# A nanobody interface with dihydroneopterin aldolase

The target is 7,8-dihydroneopterin aldolase from Hyphomicrobiales, an enzyme of folate biosynthesis. The site combines a short helix, neighbouring strands and a largely nonpolar loop.

Target sequence: MDRIILRDLAFFAYHGVYQEEASLGQRFYFDLDCYTDLRPAGISDDENDTVRYDHIAKRVENIVLNKRFNLIEALAEAVAKDLLTNMDKLQKVRVRVRKPAAPIAAIVKDIAVEIKRTRKDYIK

Starting nanobody: QVQLQESGGGLVQAGGSLRLSCAASGFTVSTAQMGWYRQAPGKEREFVAAIERDGVAFYADSVKGRFTISRDNAKNTVYLQMNSLKPEDTAVYYCAAREVSRGKLRGYWGQGTQVTVSS

Predicted complex (target, then binder):
Amino acid sequence: MDRIILRDLAFFAYHGVYQEEASLGQRFYFDLDCYTDLRPAGISDDENDTVRYDHIAKRVENIVLNKRFNLIEALAEAVAKDLLTNMDKLQKVRVRVRKPAAPIAAIVKDIAVEIKRTRKDYIK
Amino acid sequence: QVQLQESGGGLVQAGGSLRLSCAASGFTVSTAQMGWYRQAPGKEREFVAAIERDGVAFYADSVKGRFTISRDNAKNTVYLQMNSLKPEDTAVYYCAAREVSRGKLRGYWGQGTQVTVSS
Repeated sequence: MDRIILRDLAFFAYHGVYQEEASLGQRFYFDLDCYTDLRPAGISDDENDTVRYDHIAKRVENIVLNKRFNLIEALAEAVAKDLLTNMDKLQKVRVRVRKPAAPIAAIVKDIAVEIKRTRKDYIK
Repeated sequence: QVQLQESGGGLVQAGGSLRLSCAASGFTVSTAQMGWYRQAPGKEREFVAAIERDGVAFYADSVKGRFTISRDNAKNTVYLQMNSLKPEDTAVYYCAAREVSRGKLRGYWGQGTQVTVSS
């Protein structure tokens, strides 16, 4: 299935279980695969026949900056739900939330969760 | 004991430049997320810039391309170079740090330094 891809969509935000995360924040990155049929727009050359990736990015931004979650699992779920319930051409999404500055003692390059959801997960 | 001491604030005309310094003691800046935050009168504190342990810098959109965060590990100091200053940059600027020390997450704040940009 065709997809719209966003990589390294970045925000500074205050999610996390610790008060120091809530007061000082950290970077979060989103990697998205948004599944929809791209043929109609490919034939028509009309933006109304696709899902605009700038609208996808803006919806993610609104959730990341205007809601507060303890867990990146919950953040990922909220993003998937919002996209699939508000953008009716999207059939499936893959959402990866990366939290590279997560406050752990270990030295790691990245920490992430990744989920896959379909419209049926939220709409019935 | 941990201290963050800001310096370099002052009065500057629009279009000018300032360099803020944040000298840290009681921990090593290279092992922490170091950041600058600002608060204008009557407004909430807002994020300006941060530099992480791995040296990755992140900026608020309002300052991107004009401000640069950097650190000098030998002096245990973090800087904010502010170019092309605008009146809306007027605020108290705070240095802050977030680190994991002995398995615990710790946050530290400086006392702030006033930056005033006149038209």

Numbering is sequential along each chain and follows no antibody scheme. All structures and binding outcomes here are computational estimates, and none has been measured.

At the start, the binder's framework residues Tyr37 and Trp109 rest against Leu24 of the target helix. Binder Phe47, Ala50 and Phe58 gather around target Phe12 on the strands, while CDR2 also meets target Arg27. CDR3 spans the helix and the target loop around Pro103.

## The base of CDR3 and the helix

Round 1 makes the substitution G107K in CDR3, and predicted affinity decreases sharply. Binder Gly107 only grazes target Glu20 and Leu24, and with lysine there the complex cannot be modelled reliably. There may be too little room for a long side chain, or the backbone may need glycine's flexibility.

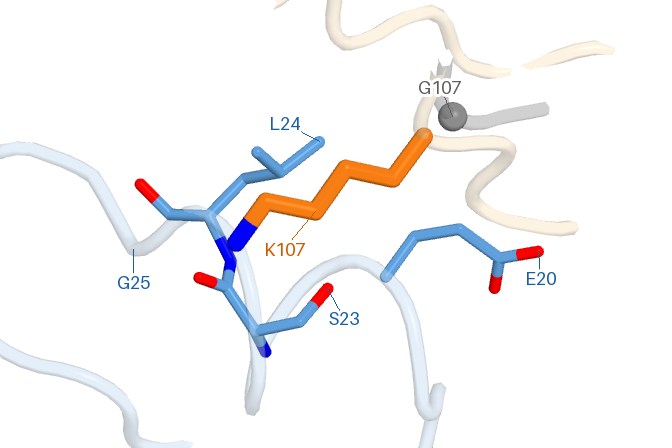
G107K, overlaid on the earlier pose near target Glu20, Ser23, Leu24 and Gly25, with the old residue gray, the new one orange and target residues blue. The close-ups each come from a single predicted structure, whose polar contacts are dashed; the text goes by what most predictions agree on, which may be fewer bonds.

Round 2 tries A97W in CDR3, which is far inferior to the starting design by the score. Alanine and tryptophan both make only marginal contact with target Leu24, so the contacts do not explain the loss. The starting design stays.

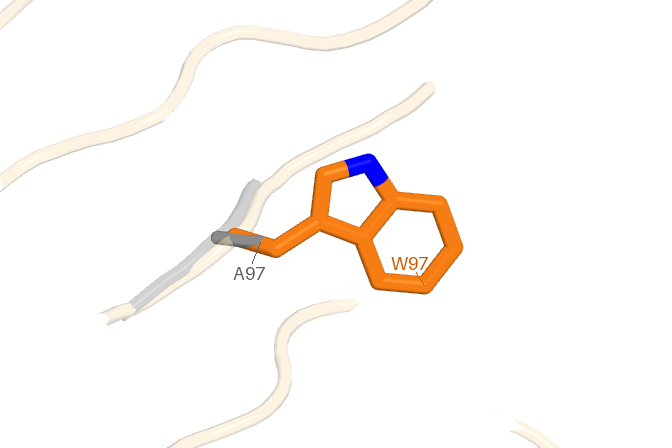
A97W, with no target residue near enough to be drawn.

## CDR2 and the strands

With E52F in CDR2, round 3 increases predicted affinity. Binder Glu52 lies against target Arg27 and forms a salt bridge with it. Phenylalanine gives up the charge pair but keeps the packing and adds target Phe12. A ring plausibly suits this spot because it can meet both an aromatic neighbour and arginine's flat, positive end.

Elsewhere, binder Gln33 gains a hydrogen bond to the target's Leu24 backbone, and binder Arg98 trades one to the target's Gly25 backbone for a salt bridge with Glu21. E52F is carried forward.

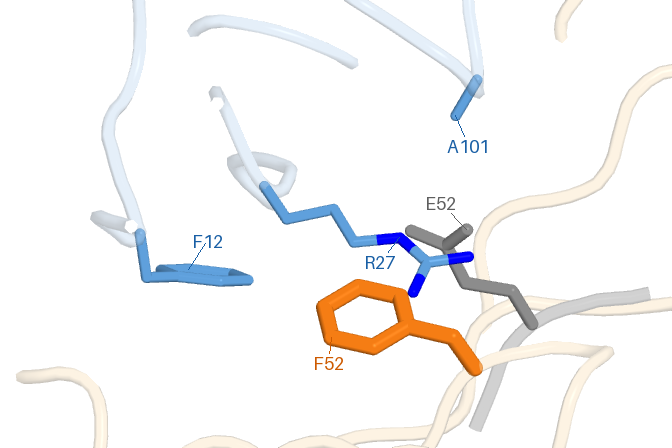
E52F beside target Phe12, Arg27 and Ala101.

Round 4 combines F58H in CDR2 with A96S and R106M in CDR3, and is far inferior by the score to the best design so far. Binder Phe58 covers target Ala10, Phe11, Phe12 and Arg27, whereas the smaller, more polar histidine retains only Phe12. Binder positions 96 and 106 merely brush the helix before and after. Lost strand packing is a likely cause, though the three substitutions cannot be separated.

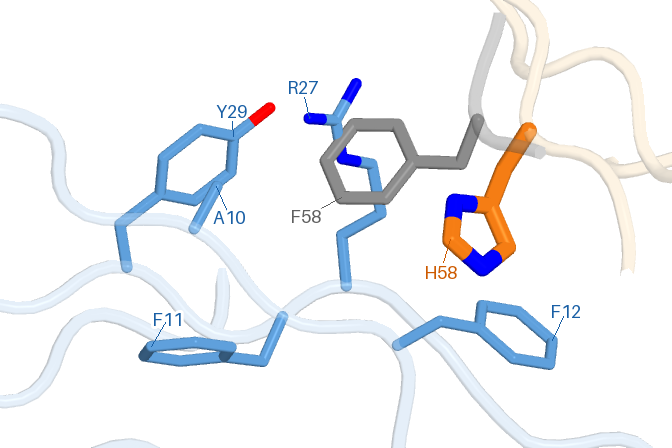
F58H with target Ala10, Phe11, Phe12, Arg27 and Tyr29.

## CDR1 and the end of the helix

In round 5, Q33D in CDR1 proves superior by the score. Binder Gln33 hydrogen-bonds to the backbone of target Leu24 and Gly25, while the shorter aspartate only just reaches target Ala101.

The benefit may therefore come from neighbours. Binder Phe52 shifts from target Phe12 to Gln26 and Ala101, and binder Arg53 bonds to the backbone of target Ala102. A close approach of like charges, binder Asp61 and target Glu61, also disappears, although so does the salt bridge to target Glu21. The best design so far now carries E52F and Q33D.

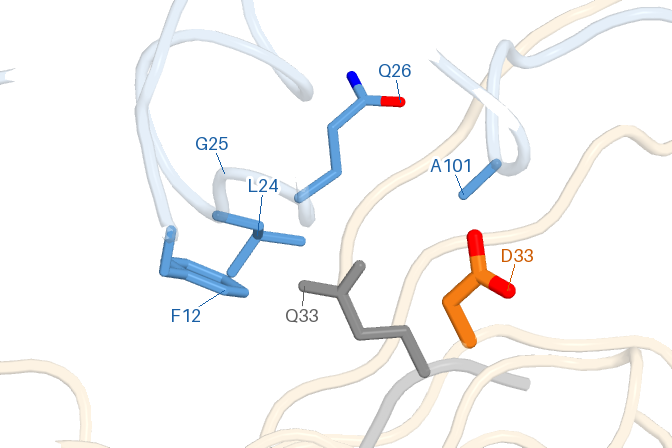
Q33D among target Phe12, Leu24, Gly25, Gln26 and Ala101.

Round 6 introduces D33R together with R106W and G107P in CDR3, and predicted affinity decreases greatly. The nanobody adopts a different pose, in which its Arg33 lies against target Tyr14 and Ser23 and bonds to the backbone of Ala22 and Ser23. Binder positions 106 and 107 lose their light contact with the helix. More contacts at one residue need not improve the whole interface, and no single substitution can be blamed here.

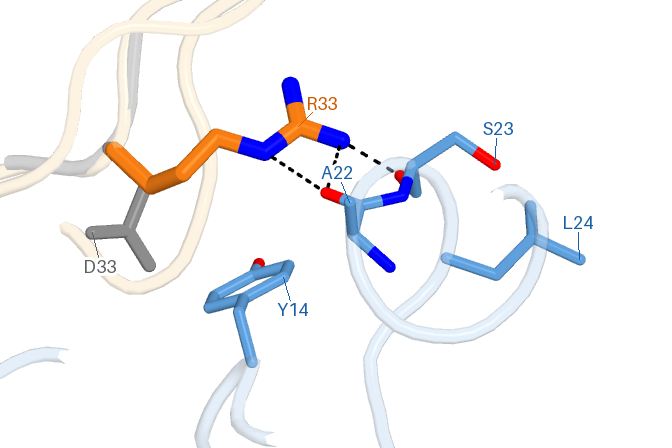
D33R near target Tyr14, Ala22, Ser23 and Leu24, with the earlier binder overlaid on the new pose.

## Charges around target Arg27

D54K in CDR2, tested in round 7, is far inferior by the score. Binder Asp54 forms a salt bridge with target Arg27, and the lysine variant has no dependable modelled placement. Reversing the charge probably turns attraction into repulsion.

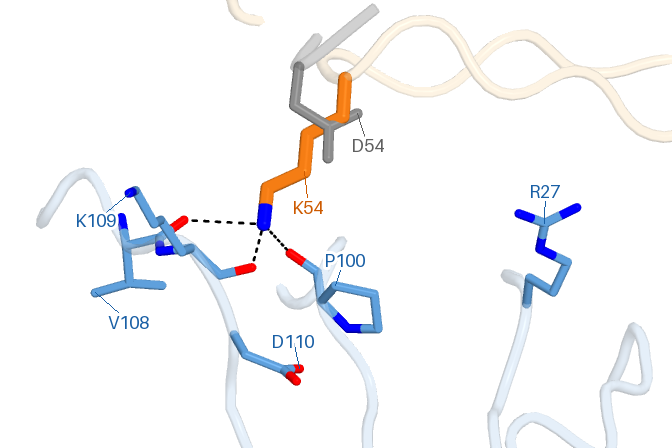
D54K with target Arg27, Pro100, Val108, Lys109 and Asp110.

Round 8 makes F52D, bringing a large decrease in predicted affinity. The ring's packing against target Gln26, Arg27 and Ala101 gives way to a salt bridge with Arg27, while binder Asp54 loses its own bridge to that residue. Both acids tried at position 52 trail phenylalanine, suggesting that broad packing matters more there than charge pairing.

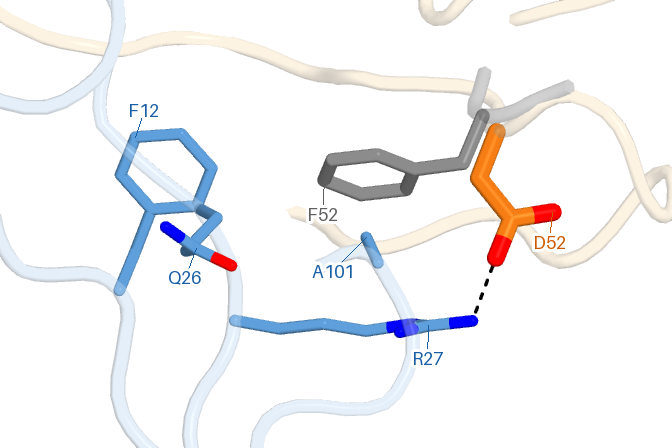
F52D beside target Phe12, Gln26, Arg27 and Ala101.

## CDR3 between helix and loop

Round 9 tests R98L in CDR3, and predicted affinity decreases steeply. Binder Arg98 lies along target Leu24 and Gln26, hydrogen-bonding to Gln26 and the Ala101 backbone. Leucine touches target Glu20 and Leu24, but its side chain cannot form hydrogen bonds. Binder Phe52 and Arg53 also lose the contacts they gained in round 5. Arginine's reach and polar tip appear to link separate parts of the site.

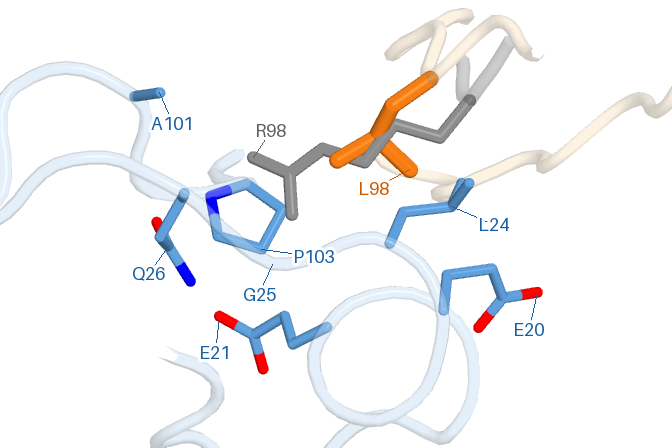
R98L among target Glu20, Leu24, Gln26, Ala101 and their neighbours.

The CDR3 substitutions A97I, R98H and R106N make round 10 far inferior by the score. No trustworthy complex emerges, so the new contacts are unknown. Losing the bonds of binder Arg98 would fit round 9, but added bulk at position 97 would fit round 2, and a role for R106N cannot be excluded.

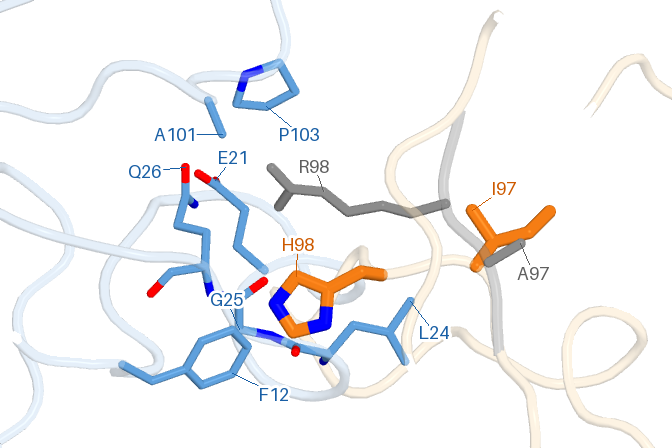
R98H and A97I, overlaid on the earlier pose near target residues including Leu24, Gln26 and Ala101.

Round 11 joins D33Q and M34D in CDR1 with V100F in CDR3, and predicted affinity increases. Binder Val100 packs only against target Pro103, whereas phenylalanine extends over Pro103, Ile104 and Ala105, a nonpolar surface suited to a large ring. The restored binder Gln33 bonds to the backbone of target Gly25, and position 34 has no consistent target contact before or after.

Binder Phe52 also regains target Phe12, binder Arg53 moves from target Ala102 to Ile107, and binder Arg98 switches a hydrogen bond from target Gln26 to the Gly25 backbone. Wider loop coverage is an attractive explanation, but no variant isolates it. All three substitutions are carried forward.

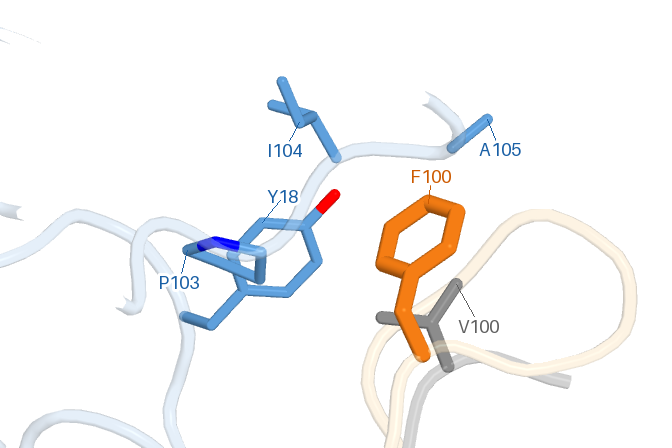
V100F with target Tyr18, Pro103, Ile104 and Ala105.

## Nonpolar contacts of CDR2 and CDR3

In round 12, F52L and D54T in CDR2 accompany L105N in CDR3, and predicted affinity decreases sharply. Beforehand, binder Phe52 contacts target Phe12, Gln26, Arg27 and Ala101, binder Asp54 pairs with target Arg27, and binder Leu105 rests on target Tyr18, Glu20 and Pro103. The variant cannot be placed with confidence. It removes a ring, a charge and a nonpolar side chain at once, and any of these may matter.

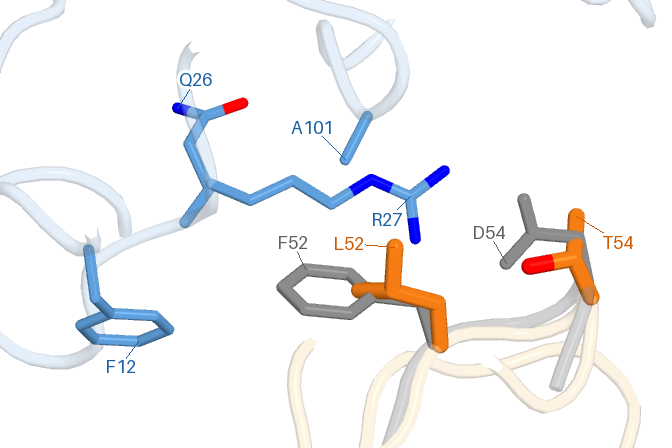
F52L and D54T, overlaid on the earlier pose beside target Phe12, Gln26, Arg27 and Ala101.

Round 13 makes F58L alone, which is far inferior by the score. Binder Phe58 now spans target Ala10, Phe11, Phe12, Arg27 and Tyr29, and leucine keeps only Phe12 and Arg27. Binder Phe52 and Arg53 also lose their hold on the target loop. Being hydrophobic seems insufficient here without the breadth of the phenyl ring.

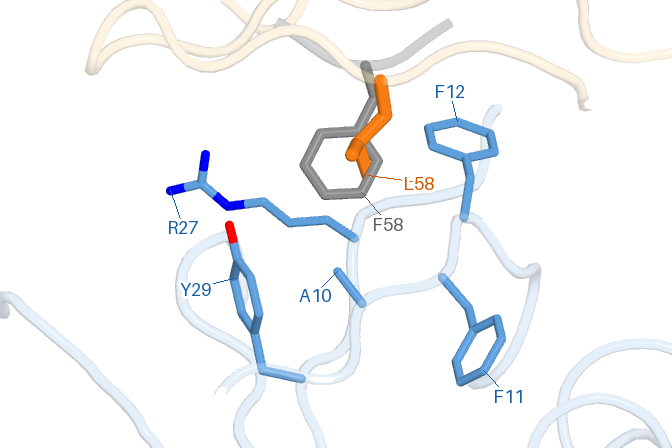
F58L with target Ala10, Phe11, Phe12, Arg27 and Tyr29.

With L105F in round 14, predicted affinity decreases, though less severely. Both side chains contact target Tyr18, Glu20 and Pro103, so the contacts leave the difference unexplained. Leucine is retained.

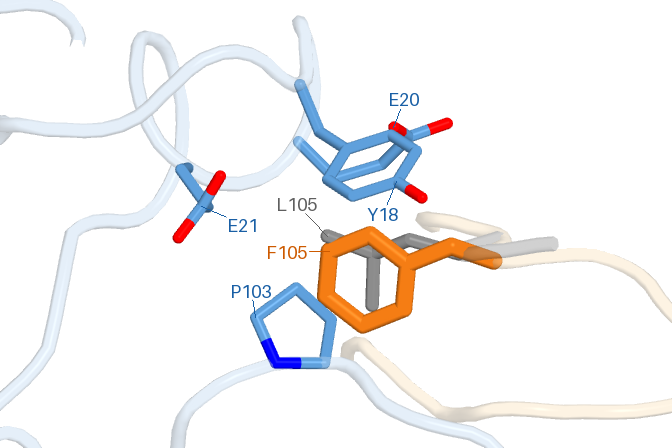
L105F beside target Tyr18, Glu20, Glu21 and Pro103.

Round 15 tries F58R, and the variant is far inferior by the score to the best design so far. The ring that covers the target strands is gone, and no reliable binding arrangement is predicted. Arginine would put a positive charge beside target Arg27 on a largely nonpolar patch, which probably compounds the loss of packing.

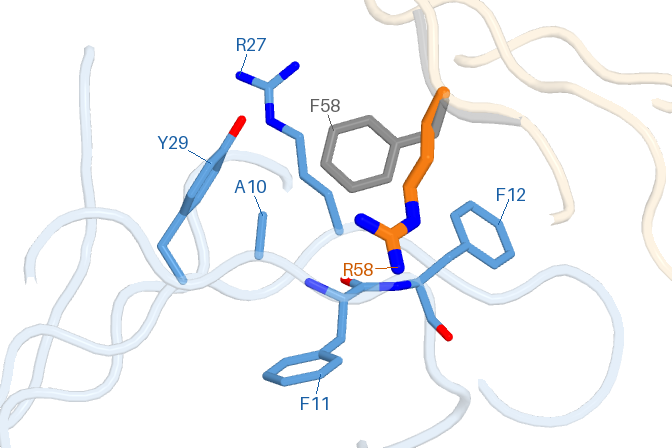
F58R, overlaid on the earlier pose near target Ala10, Phe11, Phe12, Arg27 and Tyr29.

## The whole interface

The best design overall comes from round 11 and differs from the start by M34D, E52F and V100F, with position 33 back to glutamine. It is far superior to the start by the score, and its interface is predicted with confidence.

Final nanobody: QVQLQESGGGLVQAGGSLRLSCAASGFTVSTAQDGWYRQAPGKEREFVAAIFRDGVAFYADSVKGRFTISRDNAKNTVYLQMNSLKPEDTAVYYCAAREFSRGKLRGYWGQGTQVTVSS

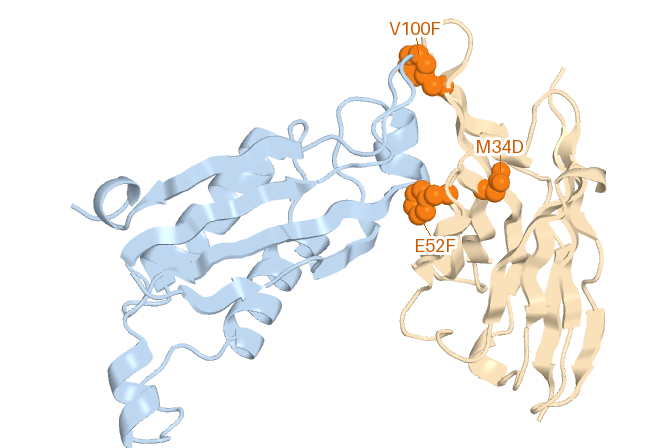
The final complex, with the target pale blue, the binder pale orange and the side chains changed by M34D, E52F and V100F as orange spheres.

On the target strands, the predictions favor phenylalanine at binder positions 52 and 58, against target Phe12 and Arg27, with binder Asp54 supplying the countercharge. Between helix and loop they favor a long hydrogen-bond donor, binder Arg98, and they prefer leucine to phenylalanine at position 105. A ring at binder position 100 appears to suit the nonpolar loop, although it is tested only alongside D33Q and M34D. Position 33 accommodates glutamine or aspartate. The binder's framework aromatics Tyr37, Phe47 and Trp109 cover target Leu24 and Phe12 but are never varied.

The predictions disfavor an acid at binder position 52, a positive charge at 54 or 58, and leucine in place of Phe58 or Arg98. They also favor keeping the binder's Ala97 and Gly107 small, even though both hardly touch the target.